# Substitutions in a minibinder against an archaeal Lrp/AsnC regulator

The starting design was a 94-residue minibinder that sat with one strand and one helix against an Lrp/AsnC family transcriptional regulator from a Candidatus Bathyarchaeota archaeon. All structures and binding changes described here were computed, and none was confirmed by measurement.

Target sequence: MIVTYWGIPKWGRGFLVCAYVLIQAALGKALNVVKEGSKIEGVKSASAVTGAYDVVAVVEVKEISGIADLVVNKIHQIEGVRSTQTLICVA

Starting binder: SVTVLRRIKFRDFEVLIERVREGGETYIRITITYKMKSGGLNSQATALFKEEASKKFLKEIIPGLFLIASGKVDKKIYELTDILADILKEELNN

The binder's fourth strand paired with a target strand, its N42, Q44 and T46 forming backbone hydrogen bonds along target T84, T86 and I88. Binder S43 also hydrogen-bonded to target T84, while binder L41 rested against target H76, V81 and R82.

On the binder's first helix, I68 nestled among target I64, I67, A68, T86 and I88, and its neighbour L67 lay against target S65 and A68. Binder F49 and F57 met target W6. Every substitution below was made in the binder, and each mutant was compared with the best design so far.

## 1. I61M

Should I61M be made, the prediction ran, recognition of the target would continue about unaltered. On the binder's first helix, isoleucine had only grazed target I64, whereas the longer, flexible methionine lay against target I64 and W11. The added contact brought no clear benefit, and the starting design stayed.

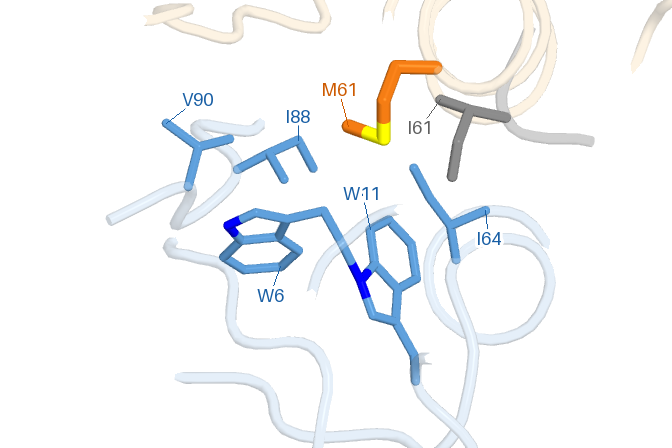
I61M with target W6, W11, I64, I88 and V90, showing the old side chain in gray, the new one in orange and target residues in blue. Each close-up shows one of several predicted models, with close polar atoms joined by dashes; only those that persist from model to model count as bonds in the text.

## 2. N42E/T46V/I61M

With N42E/T46V/I61M, the binder was predicted to hold the target more firmly, and all three were carried forward. Binder E42 extended the backbone pairing to target R82, and binder M61 met target I8 and I64. Binder V46 kept the backbone bonds and touched target Q85 as well as L87. Valine retains threonine's strand-friendly branching but trades a hydroxyl for a methyl, which may suit a neighbouring leucine. Since I61M alone had been neutral, the strand changes probably contributed.

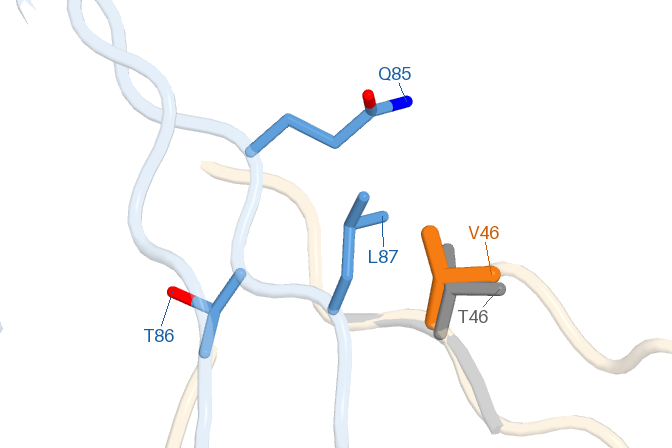
T46V beside target Q85, T86 and L87.

## 3. E42R/E52M

As I read the prediction, E42R/E52M was a loss for binding. Binder R42 gave up backbone pairing with target R82 and T84 and leaned on target V71, V72 and H76. The binder shifted, its L41 trading packing for backbone bonds to the target strand, while its loop residue M52 only brushed target V3. The long, positive arginine may have disturbed this end of the strand, although it was not tested alone.

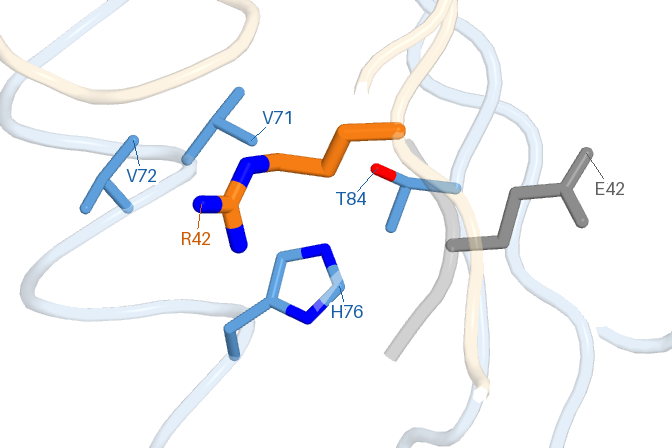
E42R near target V71, V72, H76 and T84, with the old binder laid onto the new pose.

## 4. F57Y

Once F57Y was made, recognition was expected to improve, and the substitution was kept. Phenylalanine on the binder's first helix had rested against target W6, G7 and I8, yet tyrosine merely skimmed target T4. Its hydroxyl makes the ring more comfortable near water, but the contacts did not explain the gain.

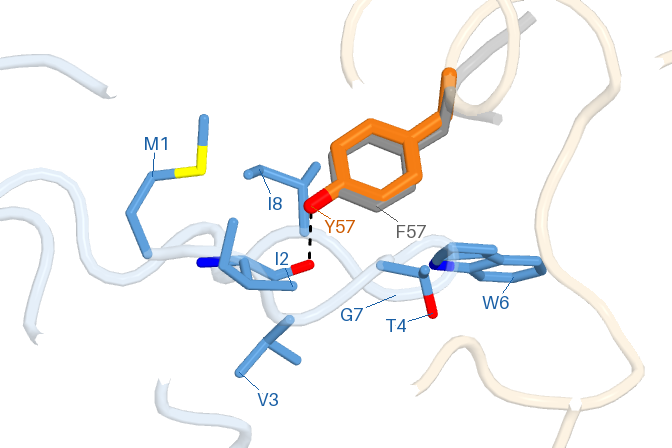
F57Y with target M1 to T4 and W6 to I8.

## 5. K50P/E51K

With K50P/E51K, the modelled binder held the target more firmly, and this became the best design so far. Neither loop position made lasting contact with the target before or after. Proline restricts the backbone and E51K reverses a charge, so a stiffer loop or a better placement of charge might have helped.

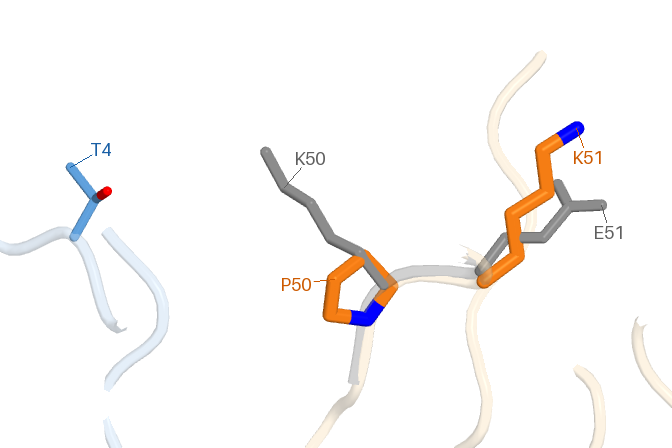
K50P/E51K with target T4.

## 6. A47W/M61I

To my eye, A47W/M61I was a large predicted loss. On the binder's strand, W47 kept alanine's contact with target I88 and reached V90, while binder residue 61 left target I64 for W6. The binder shifted, and its V46 lost the backbone bond to target I88. The bulky tryptophan may have pried that end of the pairing open, though the return to isoleucine could also have mattered.

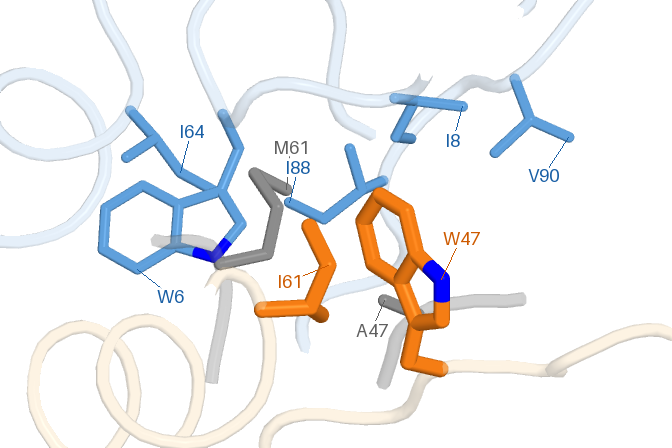
A47W/M61I among target W6, I8, I64, I88 and V90.

## 7. E42S/L65E/I68Y

Should E42S/L65E/I68Y be made, the forecast went, recognition would deteriorate sharply. The mutant could not be placed reliably on the target. Previously, binder E42 had paired with target T84, binder L65 had grazed target I88, and binder I68 had filled the largely nonpolar patch around target I64 and I67. A bigger ring there, or a charge close by, plausibly spoiled the fit.

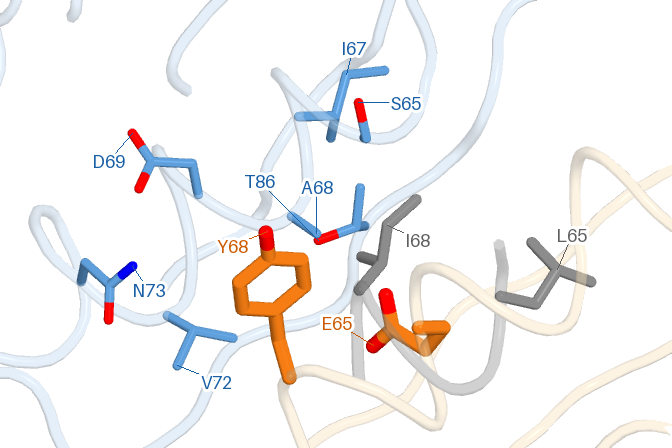
I68Y and L65E laid onto the earlier pose, near target S65, I67, A68, V72 and T86.

## 8. L41N/L67D/I68L

With L41N/L67D/I68L, the binder was computed to hold far less firmly. Binder N41 hydrogen-bonded to target H76 and the V81 backbone, but the short, charged binder D67 hardly reached target S65 and A68. Binder L68 met target I67, T86 and I88 while losing I64 and A68. The binder shifted, and backbone pairing with target I88 broke. New polar bonds apparently could not repay the disturbed packing.

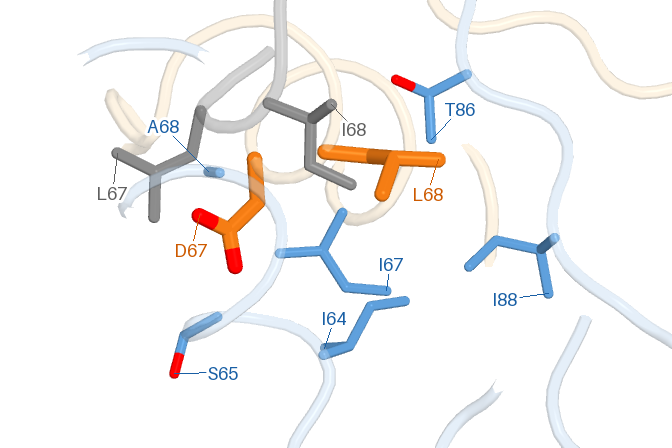
I68L and L67D against target I64, S65, I67, A68, T86 and I88.

## 9. E42S/V46W

The way I saw it, E42S/V46W was a predicted loss for binding. The binder adopted a different pose in which both positions lost their backbone bonds to the target strand. Its S42 made only glancing contacts, and its W46 lay against target Y5 instead of Q85 and L87. Tryptophan was perhaps too large for valine's place.

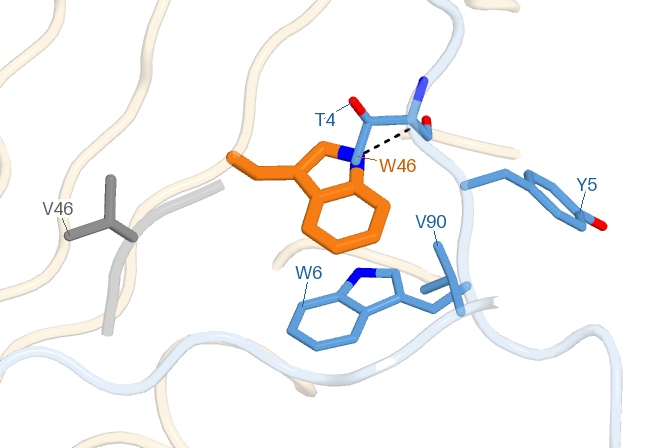
V46W near target T4, Y5, W6 and V90, with the old binder laid onto the new pose.

## 10. E42D

Once E42D was made, recognition was expected to deteriorate. Aspartate kept both the negative charge and the backbone bond to target T84, so the contacts offered no explanation. It is shorter than glutamate and generally less at home in a strand, which may have been the cost.

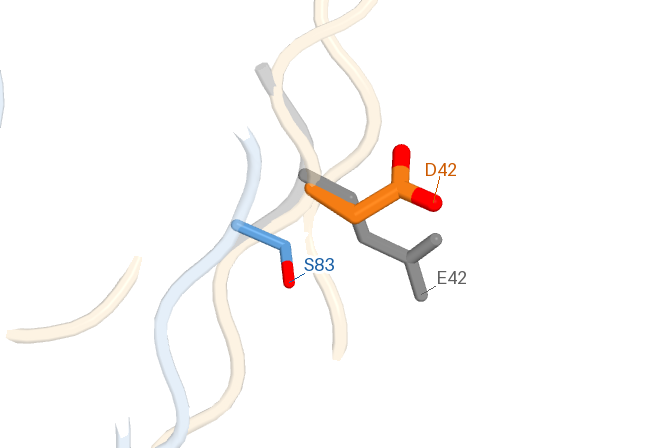
E42D beside target S83.

## 11. E42R/Y57H/I68Q

With E42R/Y57H/I68Q, the predicted hold was far weaker, and no dependable arrangement emerged. Binder Y57 had no stable contact to lose, whereas binder E42 had paired with target T84 and binder I68 had sat against target I64, I67, A68 and T86. Glutamine's polar amide seemed ill suited to that patch, although E42R had also appeared in an earlier loss.

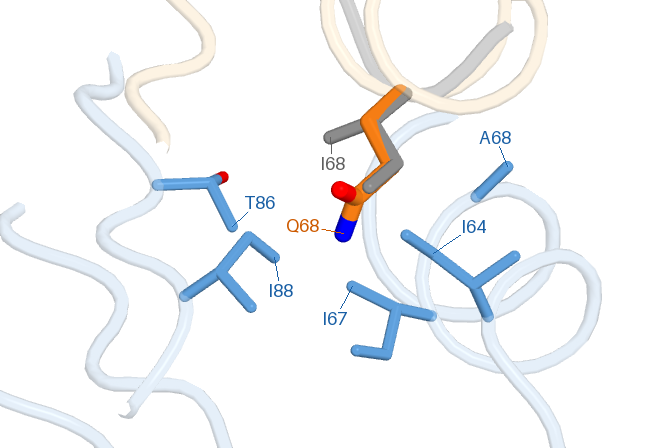
I68Q laid onto the earlier pose, among target I64, I67, A68, T86 and I88.

## 12. V46S/S70V

I read V46S/S70V as a large loss in computed binding. Binder S46 preserved the backbone bonds but no longer covered target Q85 and L87. Binder residue 70 lost its faint touch on target V72, and binder S43 lost its hydrogen bond to target T84. This suggested that backbone pairing needed side-chain support, with the caveat that S70V came too.

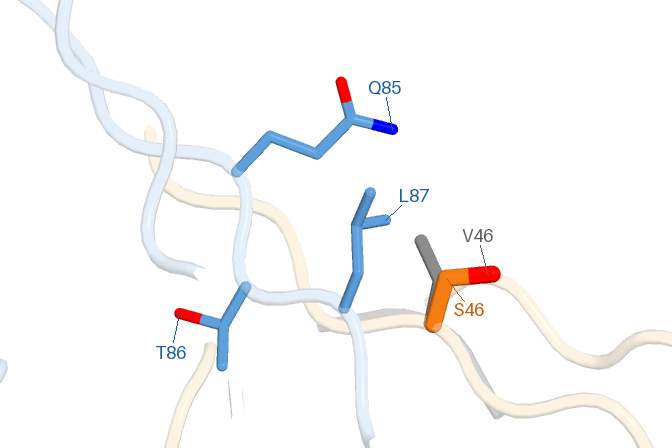
V46S beside target Q85, T86 and L87.

## 13. A47M/G71I

Should A47M/G71I be made, the prediction said, recognition would deteriorate. Binder M47 touched target I88 as alanine had, and binder I71 lost glycine's slight contact with target V72. Elsewhere, binder L41 slipped off target V81 and R82, and binder S43 stopped bonding to target T84. Glycine allows loop shapes that isoleucine resists, so strain may have spread through the binder.

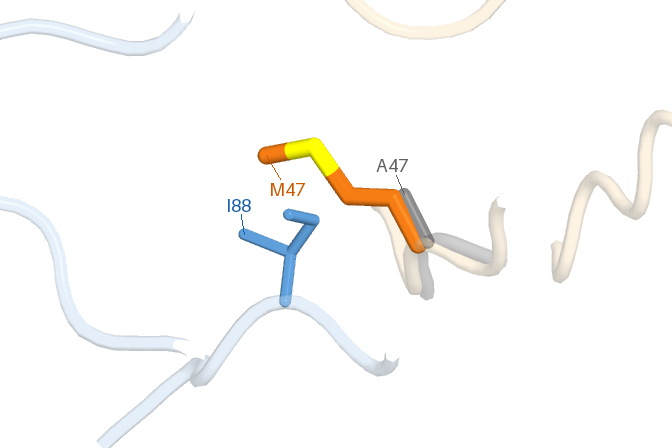
A47M next to target I88.

## 14. L41M/A45D/E60H

With L41M/A45D/E60H, the binder was expected to hold far less firmly, and its position became uncertain. Binder L41 had lain against target H76, V81 and R82, binder A45 had just reached target T86, and binder E60 had lacked a steady partner. A charged aspartate in the middle of the pairing strand was a plausible but unproven cause.

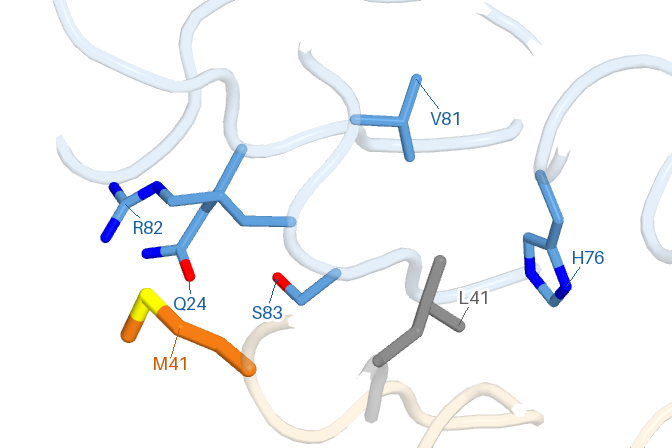
L41M laid onto the earlier pose, near target Q24, H76, V81, R82 and S83.

## 15. A45S/L65G

In my view, A45S/L65G was a heavy predicted loss, and it left no trustworthy model of the complex. Binder A45 and L65 had only brushed target T86 and I88, respectively, so direct contacts explained little. Glycine removes leucine's bulk and tends to destabilize helices, which may have undermined the binder's own fold.

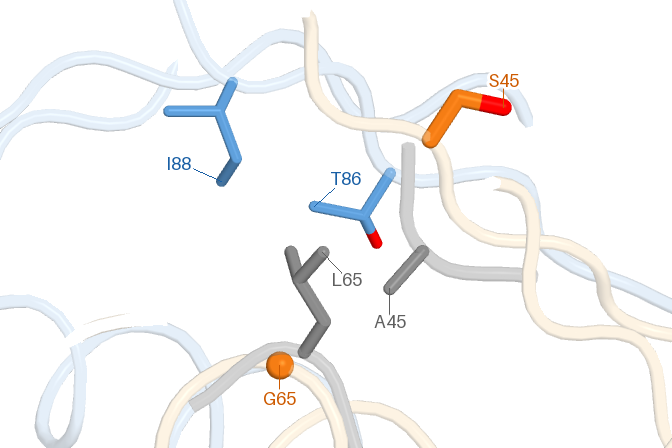
A45S/L65G laid onto the earlier pose, near target T86 and I88.

## 16. Y57F/I68R

Once Y57F/I68R was made, predicted recognition deteriorated greatly, and the binder found no convincing placement. Y57F undid an earlier gain, but phenylalanine had been compatible with the interface before. Suspicion therefore fell mainly on I68R, which put a long, charged side chain where isoleucine had met target I64, I67 and A68.

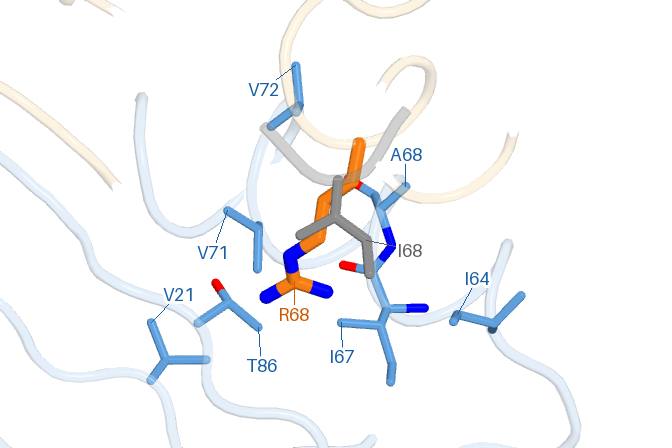
I68R laid onto the earlier pose, among target I64, I67, A68, V71, V72 and T86.

## 17. V46Y/A69Q

With V46Y/A69Q, the modelled hold was much weaker, and the new contacts could not be read with confidence. Binder V46 had fitted against target Q85 and L87, and binder A69 had lightly touched target H76. Both replacements were larger, so crowding was possible on either the strand or the helix.

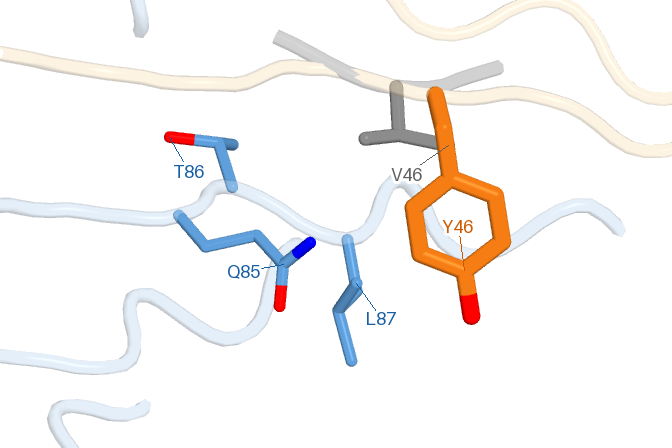
V46Y with target Q85, T86 and L87.

## 18. Q44V/V46Y/A69N

As I saw it, Q44V/V46Y/A69N was a large predicted loss, again without a reliable pose. Binder Q44 had paired with target T84 and T86 and hydrogen-bonded to Q85. Valine can pair through its backbone, but its side chain cannot hydrogen-bond. This mutant shared V46Y and an enlarged residue 69 with the previous one, so the causes stayed entangled.

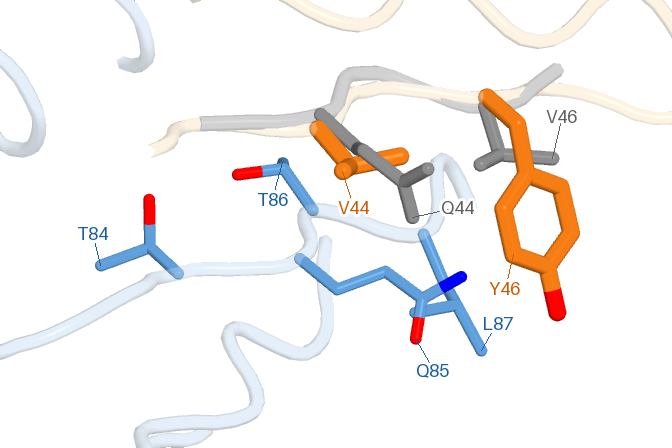
V46Y and Q44V along target T84, Q85, T86 and L87.

## 19. F49I/L88V

Should F49I/L88V be made, the calculation indicated, recognition would improve, and both were kept. Neither binder position, 49 on the fourth strand or 88 on the second helix, consistently touched the target before or after. Binder M61, however, gained contact with target I88. The smaller side chains may have let the binder settle differently.

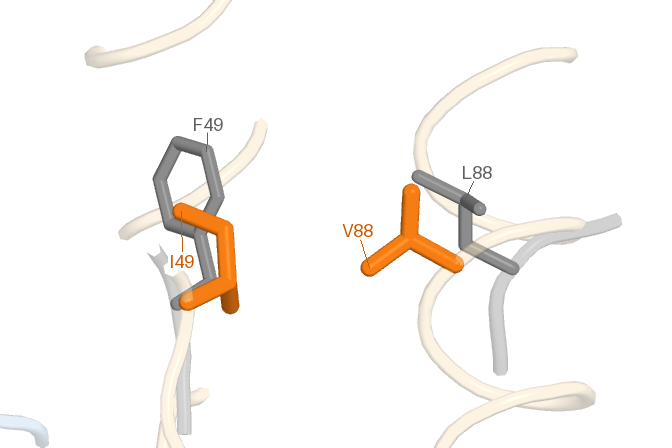
F49I/L88V, with no target residue close enough to be drawn.

## The resulting design and what this target wants

The best design overall came from mutant 19 and carried N42E/T46V/F49I/K50P/E51K/F57Y/I61M/L88V. It was predicted to bind far better than the start, with a confidently modelled interface.

Final binder: SVTVLRRIKFRDFEVLIERVREGGETYIRITITYKMKSGGLESQAVALIPKEASKKYLKEMIPGLFLIASGKVDKKIYELTDILADIVKEELNN

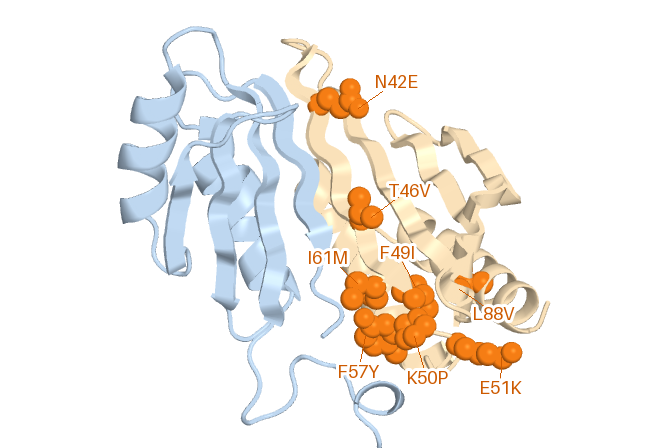
The whole final complex, with the target pale blue, the binder pale orange and side chains that differ from the start as orange spheres.

The predictions favored a binder strand paired with target T84 to I88. Along it, they favored leucine at 41 against target H76, glutamate over aspartate at 42, and polar S43 and Q44 bonding to target T84 and Q85. Compact, nonpolar residues followed, with binder V46 on target Q85 and L87 and binder A47 on target I88.

On the first helix, they favored nonpolar side chains: binder I68 among target I64, I67, A68 and T86, binder L67 on target S65 and A68, and binder M61 between target I64 and I88. In the final model, binder P50 and Y57 also met target W6, and binder E60 met target W11. Some gains arose at positions with no steady contact at the time, so the binder's own shape probably mattered too.

The predictions disfavored mutants that replaced binder I68, put an aromatic ring or serine at 46, enlarged 47, or brought polar groups or glycine to binder positions 45, 65 and 67. Those changes always came with others, so they were warnings about combinations more than verdicts on single residues.